Designing a minibinder against a Chloroflexia protein

The binder covers a mostly helical surface where aromatic and aliphatic side chains lie among charged ones. It belongs to the maleylpyruvate isomerase N-terminal domain-containing protein of a Chloroflexia bacterium, and the 63-residue minibinder meets it with an opening loop and its first and third helices.

Target sequence: MNAMDVVRFGHLTLLGTLEPSAMDVIDRPGACGNWSVKDIVAHLGSYELVLIGILDEVSGDGSSTILDQYRDLGPEFNDAEVIKRRDQDFDGVLNELNRAHGTVLERLSTFTPERLGFGGTIPWYGDEYSLDDLLVYMYYGHKREHAAQIAVFREAGSAKR

Starting binder: RFRYDFEALFRAEYEHLPEWAKPEAEERYGEALERVAGGSPRERDRELVEVLIEVERRLAERQ

Predicted starting complex, target first:
Amino acid sequence: MNAMDVVRFGHLTLLGTLEPSAMDVIDRPGACGNWSVKDIVAHLGSYELVLIGILDEVSGDGSSTILDQYRDLGPEFNDAEVIKRRDQDFDGVLNELNRAHGTVLERLSTFTPERLGFGGTIPWYGDEYSLDDLLVYMYYGHKREHAAQIAVFREAGSAKR
Amino acid sequence: RFRYDFEALFRAEYEHLPEWAKPEAEERYGEALERVAGGSPRERDRELVEVLIEVERRLAERQ
Repeated sequence: MNAMDVVRFGHLTLLGTLEPSAMDVIDRPGACGNWSVKDIVAHLGSYELVLIGILDEVSGDGSSTILDQYRDLGPEFNDAEVIKRRDQDFDGVLNELNRAHGTVLERLSTFTPERLGFGGTIPWYGDEYSLDDLLVYMYYGHKREHAAQIAVFREAGSAKR
Repeated sequence: RFRYDFEALFRAEYEHLPEWAKPEAEERYGEALERVAGGSPRERDRELVEVLIEVERRLAERQ
């Protein structure tokens, strides 16, 4: 499996749903539960930062406050990270996501395919789960699902004029 | 949580492919299912995601 391509194409698909700019619907709630399109992008930015934290912890390069919060807050983490970013505009949350994505690619470039495949690297996901599994499910599948939500919401918003 | 049904995702993607891409996409999908026959759900999901990525890469190359 090419981990870089999994992460790249998951991200490109998400970005594709944000074009052309639909500024009239970006802040409208309801794209995912109560979240707006901007809130979804903020949420994905926080997950990119979590991935940087995971990669840094696995490589021994440091600790991460957002990773600690991810593990500690459980179900409450998603809304907490959205609320933290509620005062940013769309360009702010999108820029955070894109910069964090660049850092993810830089970090991933230092991992071997063998290391990415080790089971139990992420113990809170169980003894069988590897970094490869994390990327497939949370950084490709998760982004594809939110991309679909955004696309559906933008189509419905256009119809309600 | 969100559901990760990569077979459904492949089928949705397939319907929107240009006609030139459909035969190869179908062939790669069939080969992936053969490689993971009797494998775990996670192994199968990785193979299906690799098919999706390869199709996406091929489309990007033709732009």

All structures and binding changes here are computed, and none has been checked by experiment. Each variant mutates the binder, starting from the best design so far, and only predicted improvements are carried forward.

Binder Phe6 rests against target Val136, Tyr137, Tyr140 and Gly141, while Arg42 forms salt bridges with target Glu128 and Asp133. Do p.Phe6Val and p.Arg42Asn strengthen binding?

Result: No, predicted binding gets far weaker. No reliable bound arrangement emerges, perhaps because both the ring and the charge are gone.

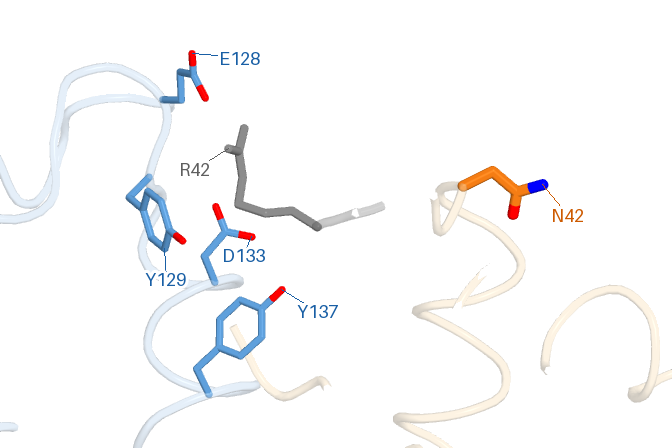
The p.Arg42Asn site, overlaid on the earlier pose, with the old side chain gray, the new orange, and target residues including Glu128 and Asp133 blue. Here and below, any dashes link polar atoms that lie close in one sampled model; a bond that most other predictions lack is treated as absent in the text.

Binder Asp45 hydrogen-bonds to target Tyr137, and Glu50 to the backbone of target Met1. Are p.Asp45Tyr and p.Glu50Leu predicted to strengthen or weaken binding?

Result: They are predicted to weaken it. Tyr45 lies against target Val136 and Tyr137, and Leu50 only grazes Met1. The added packing apparently cannot repay the lost hydrogen bonds.

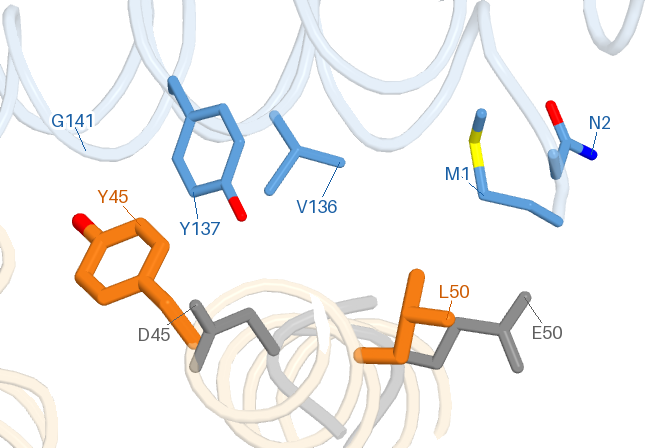
Mutations p.Asp45Tyr and p.Glu50Leu, with target Met1 and Tyr137.

Binder Phe2, in the loop, touches target His142, and Arg42 pairs with the target's acidic patch. Is the variant with p.Phe2Val and p.Arg42Lys a stronger binder than the best design so far?

Result: No, it is modelled as equivalent. Val2 meets target Met138. Lys42 keeps the salt bridge to target Asp133 and hydrogen-bonds to the Glu128 backbone, plausibly standing in for arginine.

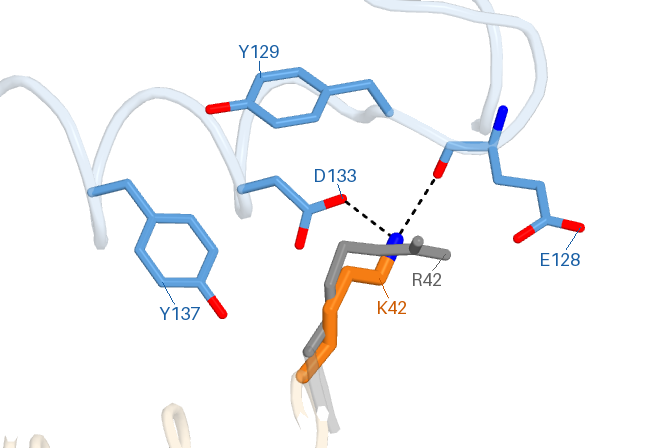
Mutation p.Arg42Lys, with target Glu128 and Asp133.

Binder Phe6 sits over target Gly141, while Glu56 hydrogen-bonds to target Tyr140 and pairs with Arg144. Suppose someone swaps in p.Phe6Trp and p.Glu56Tyr. Is that an upgrade?

Result: No, a large predicted downgrade. The binder cannot be placed reliably; crowding by larger side chains and loss of the acid are both possible causes.

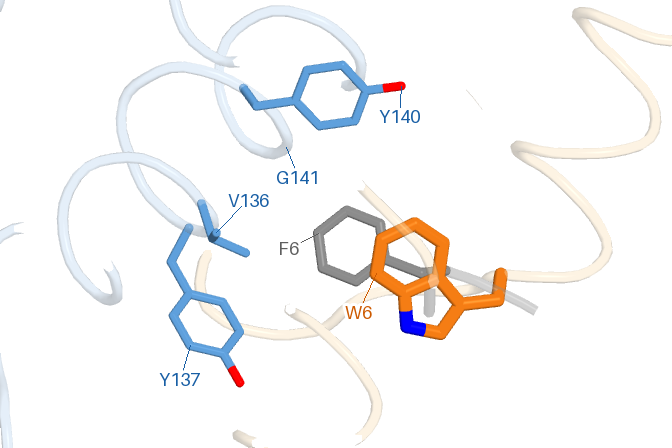
Mutation p.Phe6Trp, with target Tyr137, Tyr140 and Gly141.

Binder Leu9 touches target Arg144, Arg42 bridges target Glu128 and Asp133, and Ile53 nestles among target Asp5, Val6, Phe9 and Tyr140. Should we prioritize p.Leu9Phe, p.Arg42His and p.Ile53Val?

Result: Yes, predicted binding rises, and all three are kept. Binder Phe9 lies against target Arg144, His42 contacts target Glu128, Tyr129, Asp133 and Tyr137, and Val53 retains isoleucine's partners. An aromatic face may suit arginine's flat, charged group, but no mutation can be credited alone.

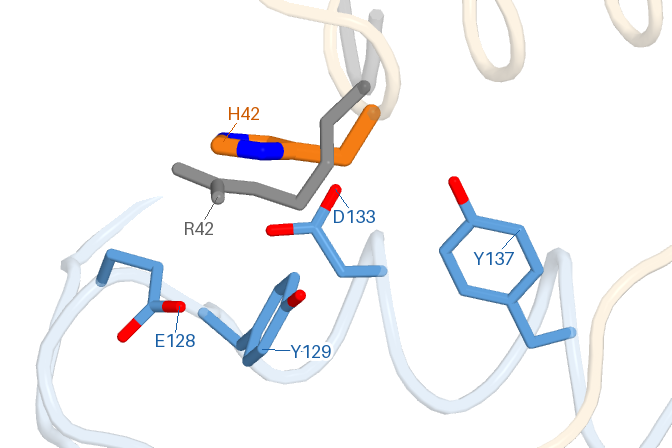
Mutation p.Arg42His, with target Tyr129, Asp133 and Tyr137.

Binder Phe9 now covers target Arg144, and Asp45 still bonds to target Tyr137. Is binding better after p.Phe9Leu and p.Asp45Leu, or not?

Result: It is computed to be far worse. Leu9 scarcely reaches the arginine, and Leu45 touches target Val136 and Tyr137 without a hydrogen bond. Either loss could matter.

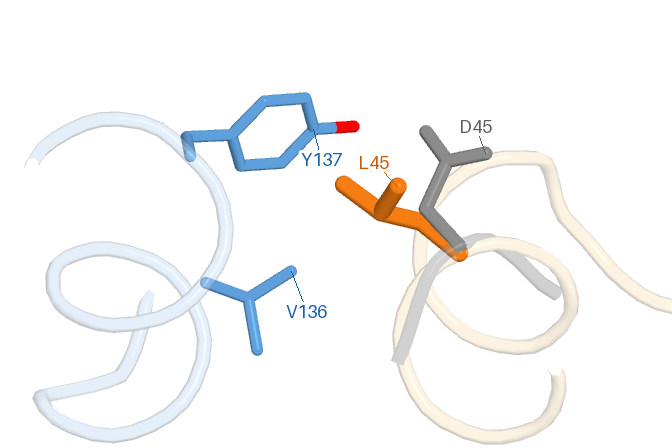
Mutation p.Asp45Leu, with target Val136 and Tyr137.

Binder Phe6 contacts target Val136, Tyr137 and Gly141, and Val53 sits by target Val6, Phe9 and Tyr140. Do p.Phe6Tyr and p.Val53Thr strengthen binding?

Result: No, modelled binding weakens greatly, leaving no trustworthy pose. Each adds a hydroxyl to a largely nonpolar contact, where burying it is probably costly.

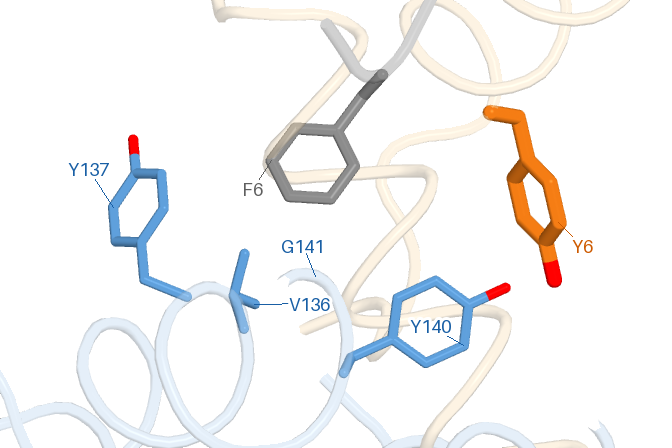
Mutation p.Phe6Tyr, overlaid on the earlier pose, with target Val136, Tyr137 and Gly141.

Binder Phe2 now touches target Met138, while Tyr4 spans target Tyr137, Gly141, His142 and Glu145. Are p.Phe2Gln and p.Tyr4Asp predicted to strengthen or weaken binding?

Result: The prediction is weaker binding. Gln2 reaches target Tyr137, but Asp4 finds no lasting partner, suggesting that a short acid cannot replace the broad ring.

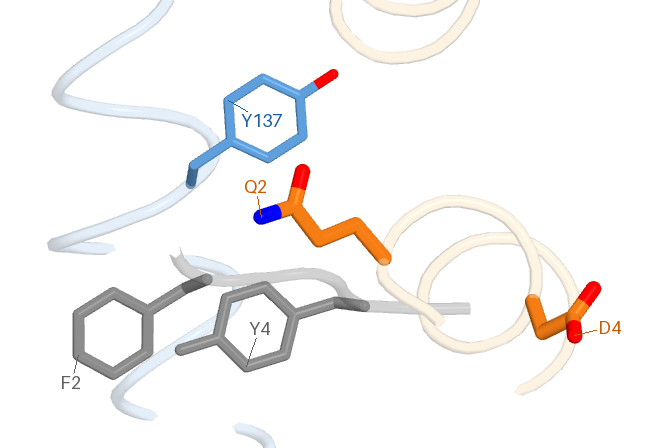
Mutations p.Phe2Gln and p.Tyr4Asp, with target Tyr137 and the old binder overlaid on the new pose.

Binder Phe9 and Glu56 both engage target Arg144, through packing and charge respectively. Does combining p.Phe9Gln and p.Glu56Tyr give a stronger binder than the best design so far?

Result: No, it is predicted to be much weaker. Gln9 merely brushes the arginine. Tyr56 hydrogen-bonds to it, which probably fails to replace the salt bridge and the bond to target Tyr140.

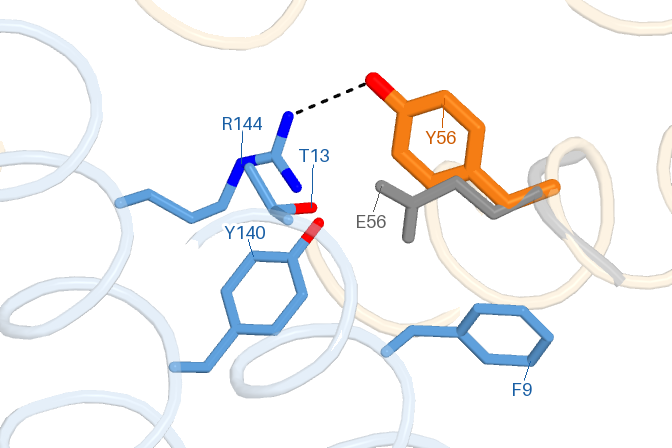
Mutation p.Glu56Tyr, with target Phe9, Tyr140 and Arg144.

Binder Phe2 meets target Met138, Tyr4 lies across target Gly141 and His142, and His42 covers the patch around target Tyr129. Would swapping in p.Phe2Pro, p.Tyr4Phe and p.His42Gly be an upgrade?

Result: No, a computed downgrade. Pro2 and Phe4 keep their predecessors' partners, while Gly42 only skims target Tyr137. Glycine, which removes packing and can loosen a helix, is the likeliest cause.

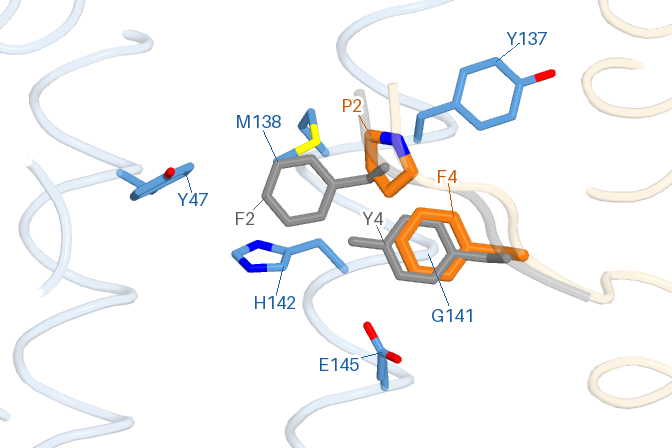
Mutations p.Phe2Pro and p.Tyr4Phe, with target Tyr137, Met138 and His142.

Binder Leu52 leans on target Tyr140, and Glu56 links that tyrosine with target Arg144. Should p.Leu52Tyr with p.Glu56Lys be a priority?

Result: No, expected binding falls. Tyr52 hardly reaches target Tyr140, and Lys56 retains only target Phe9. A positive charge beside the target's arginine is probably unfavorable.

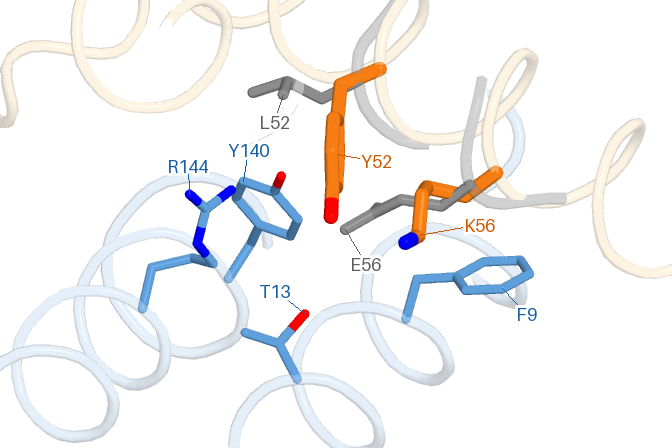
Mutations p.Leu52Tyr and p.Glu56Lys, with target Tyr140 and Arg144.

Binder Phe2 rests on target Met138, whereas Arg3 has no stable target partner. Is binding better after p.Phe2His and p.Arg3Phe, or not?

Result: Better, by prediction, and both are carried forward. His2 just grazes target Tyr137, but Phe3 settles against it, so the new aromatic contact may explain the gain.

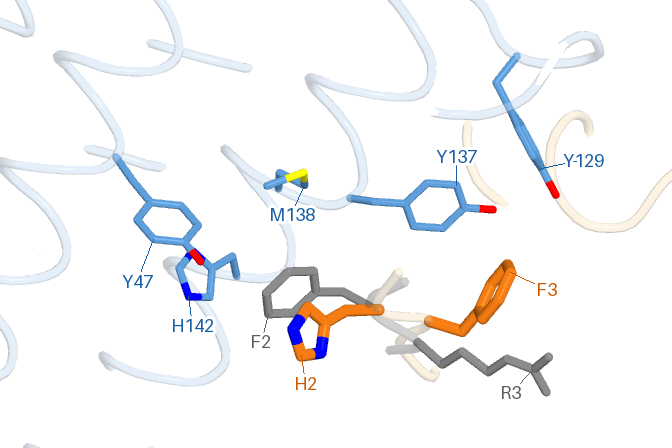
Mutations p.Phe2His and p.Arg3Phe, with target Tyr137 and Met138.

Binder Arg1 lies against target Tyr125 and Tyr129, and Ala60, late in the third helix, touches target Phe9. Do p.Arg1Pro and p.Ala60Glu strengthen binding?

Result: Yes, modelled binding strengthens, and both stay. Those contacts persist, and Glu60 adds a salt bridge to target Arg8. That pairing may help, as may a loop stiffened by proline.

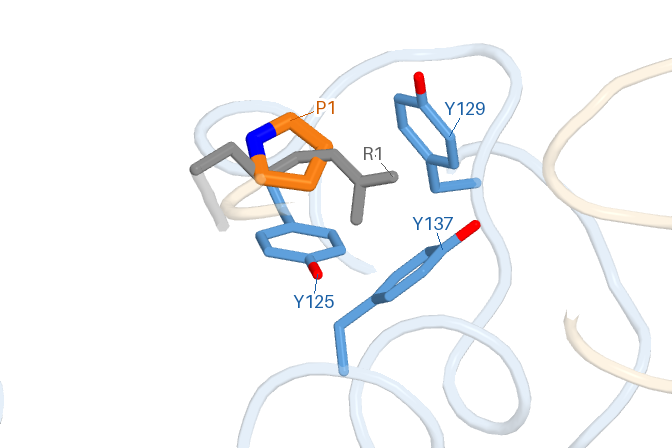
Mutation p.Arg1Pro, with target Tyr125, Tyr129 and Tyr137.

Binder Phe3 and Asp45 both contact target Tyr137. Are p.Phe3Val and p.Asp45Met expected to strengthen or weaken binding?

Result: They are expected to weaken it sharply. Val3 loses steady contact, and Met45 touches the tyrosine without hydrogen-bonding, which likely loosens the hold on it. Binder Glu56 also loses its salt bridge to target Arg144.

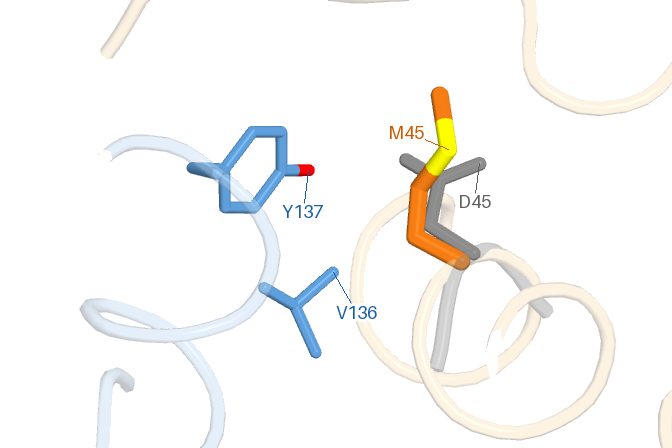
Mutation p.Asp45Met, with target Val136 and Tyr137.

Binder Phe3 leans on target Tyr137, and Glu50 on target Met1. Is the variant with p.Phe3Met and p.Glu50Gln stronger than the best design so far?

Result: No, it is predicted to be about equal. Both contacts survive, suggesting that neither the ring nor the charge is essential here.

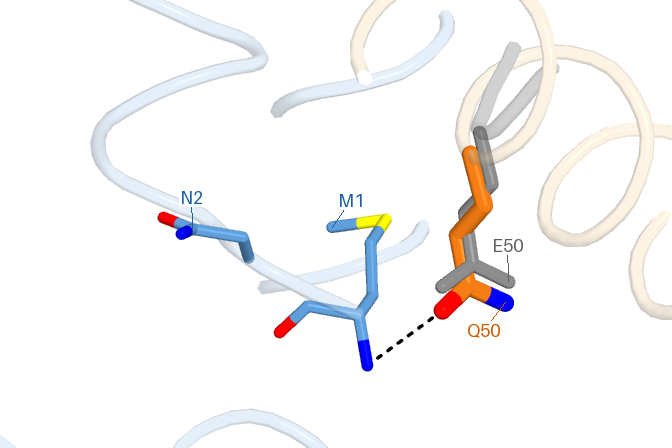
Mutation p.Glu50Gln, with target Met1 and Asn2.

Binder Asp45 bonds to target Tyr137, while Arg46 touches target Met1 and pairs with Asp133. Suppose we introduce p.Asp45His and p.Arg46Asn. Is that an upgrade?

Result: No, a steep predicted downgrade. No dependable complex is available to inspect, but disrupting neighboring polar anchors is a plausible cause.

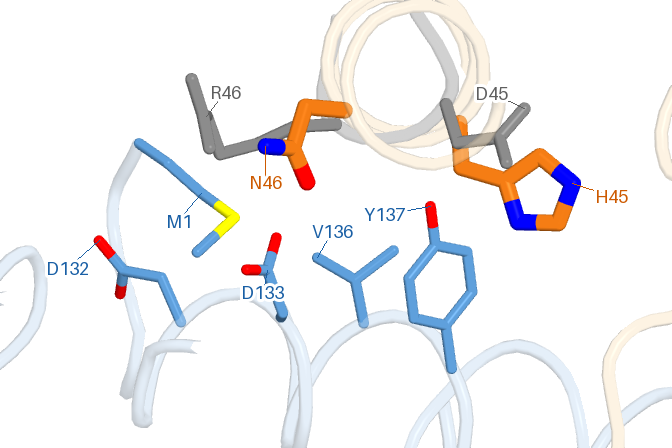
Mutations p.Asp45His and p.Arg46Asn, with target Met1, Asp133 and Tyr137.

Binder Glu13, in the first helix, forms a salt bridge with target Arg144, while Glu47, in the third, has no steady target contact. Should we prioritize p.Glu13Leu and p.Glu47Ala?

Result: Yes, computed binding rises, and both are kept. Leu13 only brushes the arginine and Ala47 remains unengaged, so their contacts do not explain the gain. It may be indirect: binder Glu50 regains its bond to the target Met1 backbone, and Glu56 adds one to target Thr13.

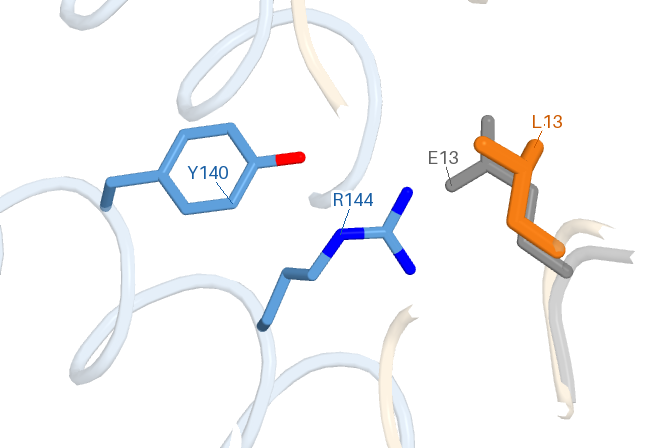
Mutation p.Glu13Leu, with target Tyr140 and Arg144.

This last variant is the best overall, with a confidently modelled interface and far stronger predicted binding than the start. It carries p.Arg1Pro, p.Phe2His, p.Arg3Phe, p.Leu9Phe, p.Glu13Leu, p.Arg42His, p.Glu47Ala, p.Ile53Val and p.Ala60Glu.

Final binder: PHFYDFEAFFRALYEHLPEWAKPEAEERYGEALERVAGGSPHERDRALVEVLVEVERRLEERQ

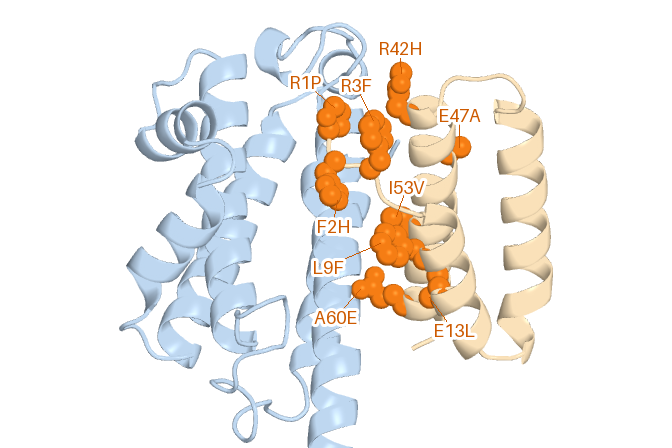
The final complex, with the target pale blue, the binder pale orange, and side chains differing from the start as orange spheres.

What, then, does this target want? Because the mutations come in groups, each preference is an inference. The predictions favor rings at binder positions 4 and 6 around target Tyr137 and Gly141, and phenylalanine at 9 against target Arg144. Along the target's tyrosines they favor proline at 1, phenylalanine or methionine at 3, and histidine at 42, with aliphatic side chains at 49, 52 and 53 around target Tyr140.

Around that packing they favor matched polar partners: binder Asp45 for target Tyr137, Arg46 for target Asp133, Glu56 for target Tyr140 and Arg144, Arg57 for target Asp5, and Glu60 for target Arg8, with glutamate or glutamine at 50 beside target Met1. They disfavor variants that replace binder Phe6, Asp45 or Glu56, remove the ring at 4 or 9, put glycine at 42, or add a hydroxyl at 53.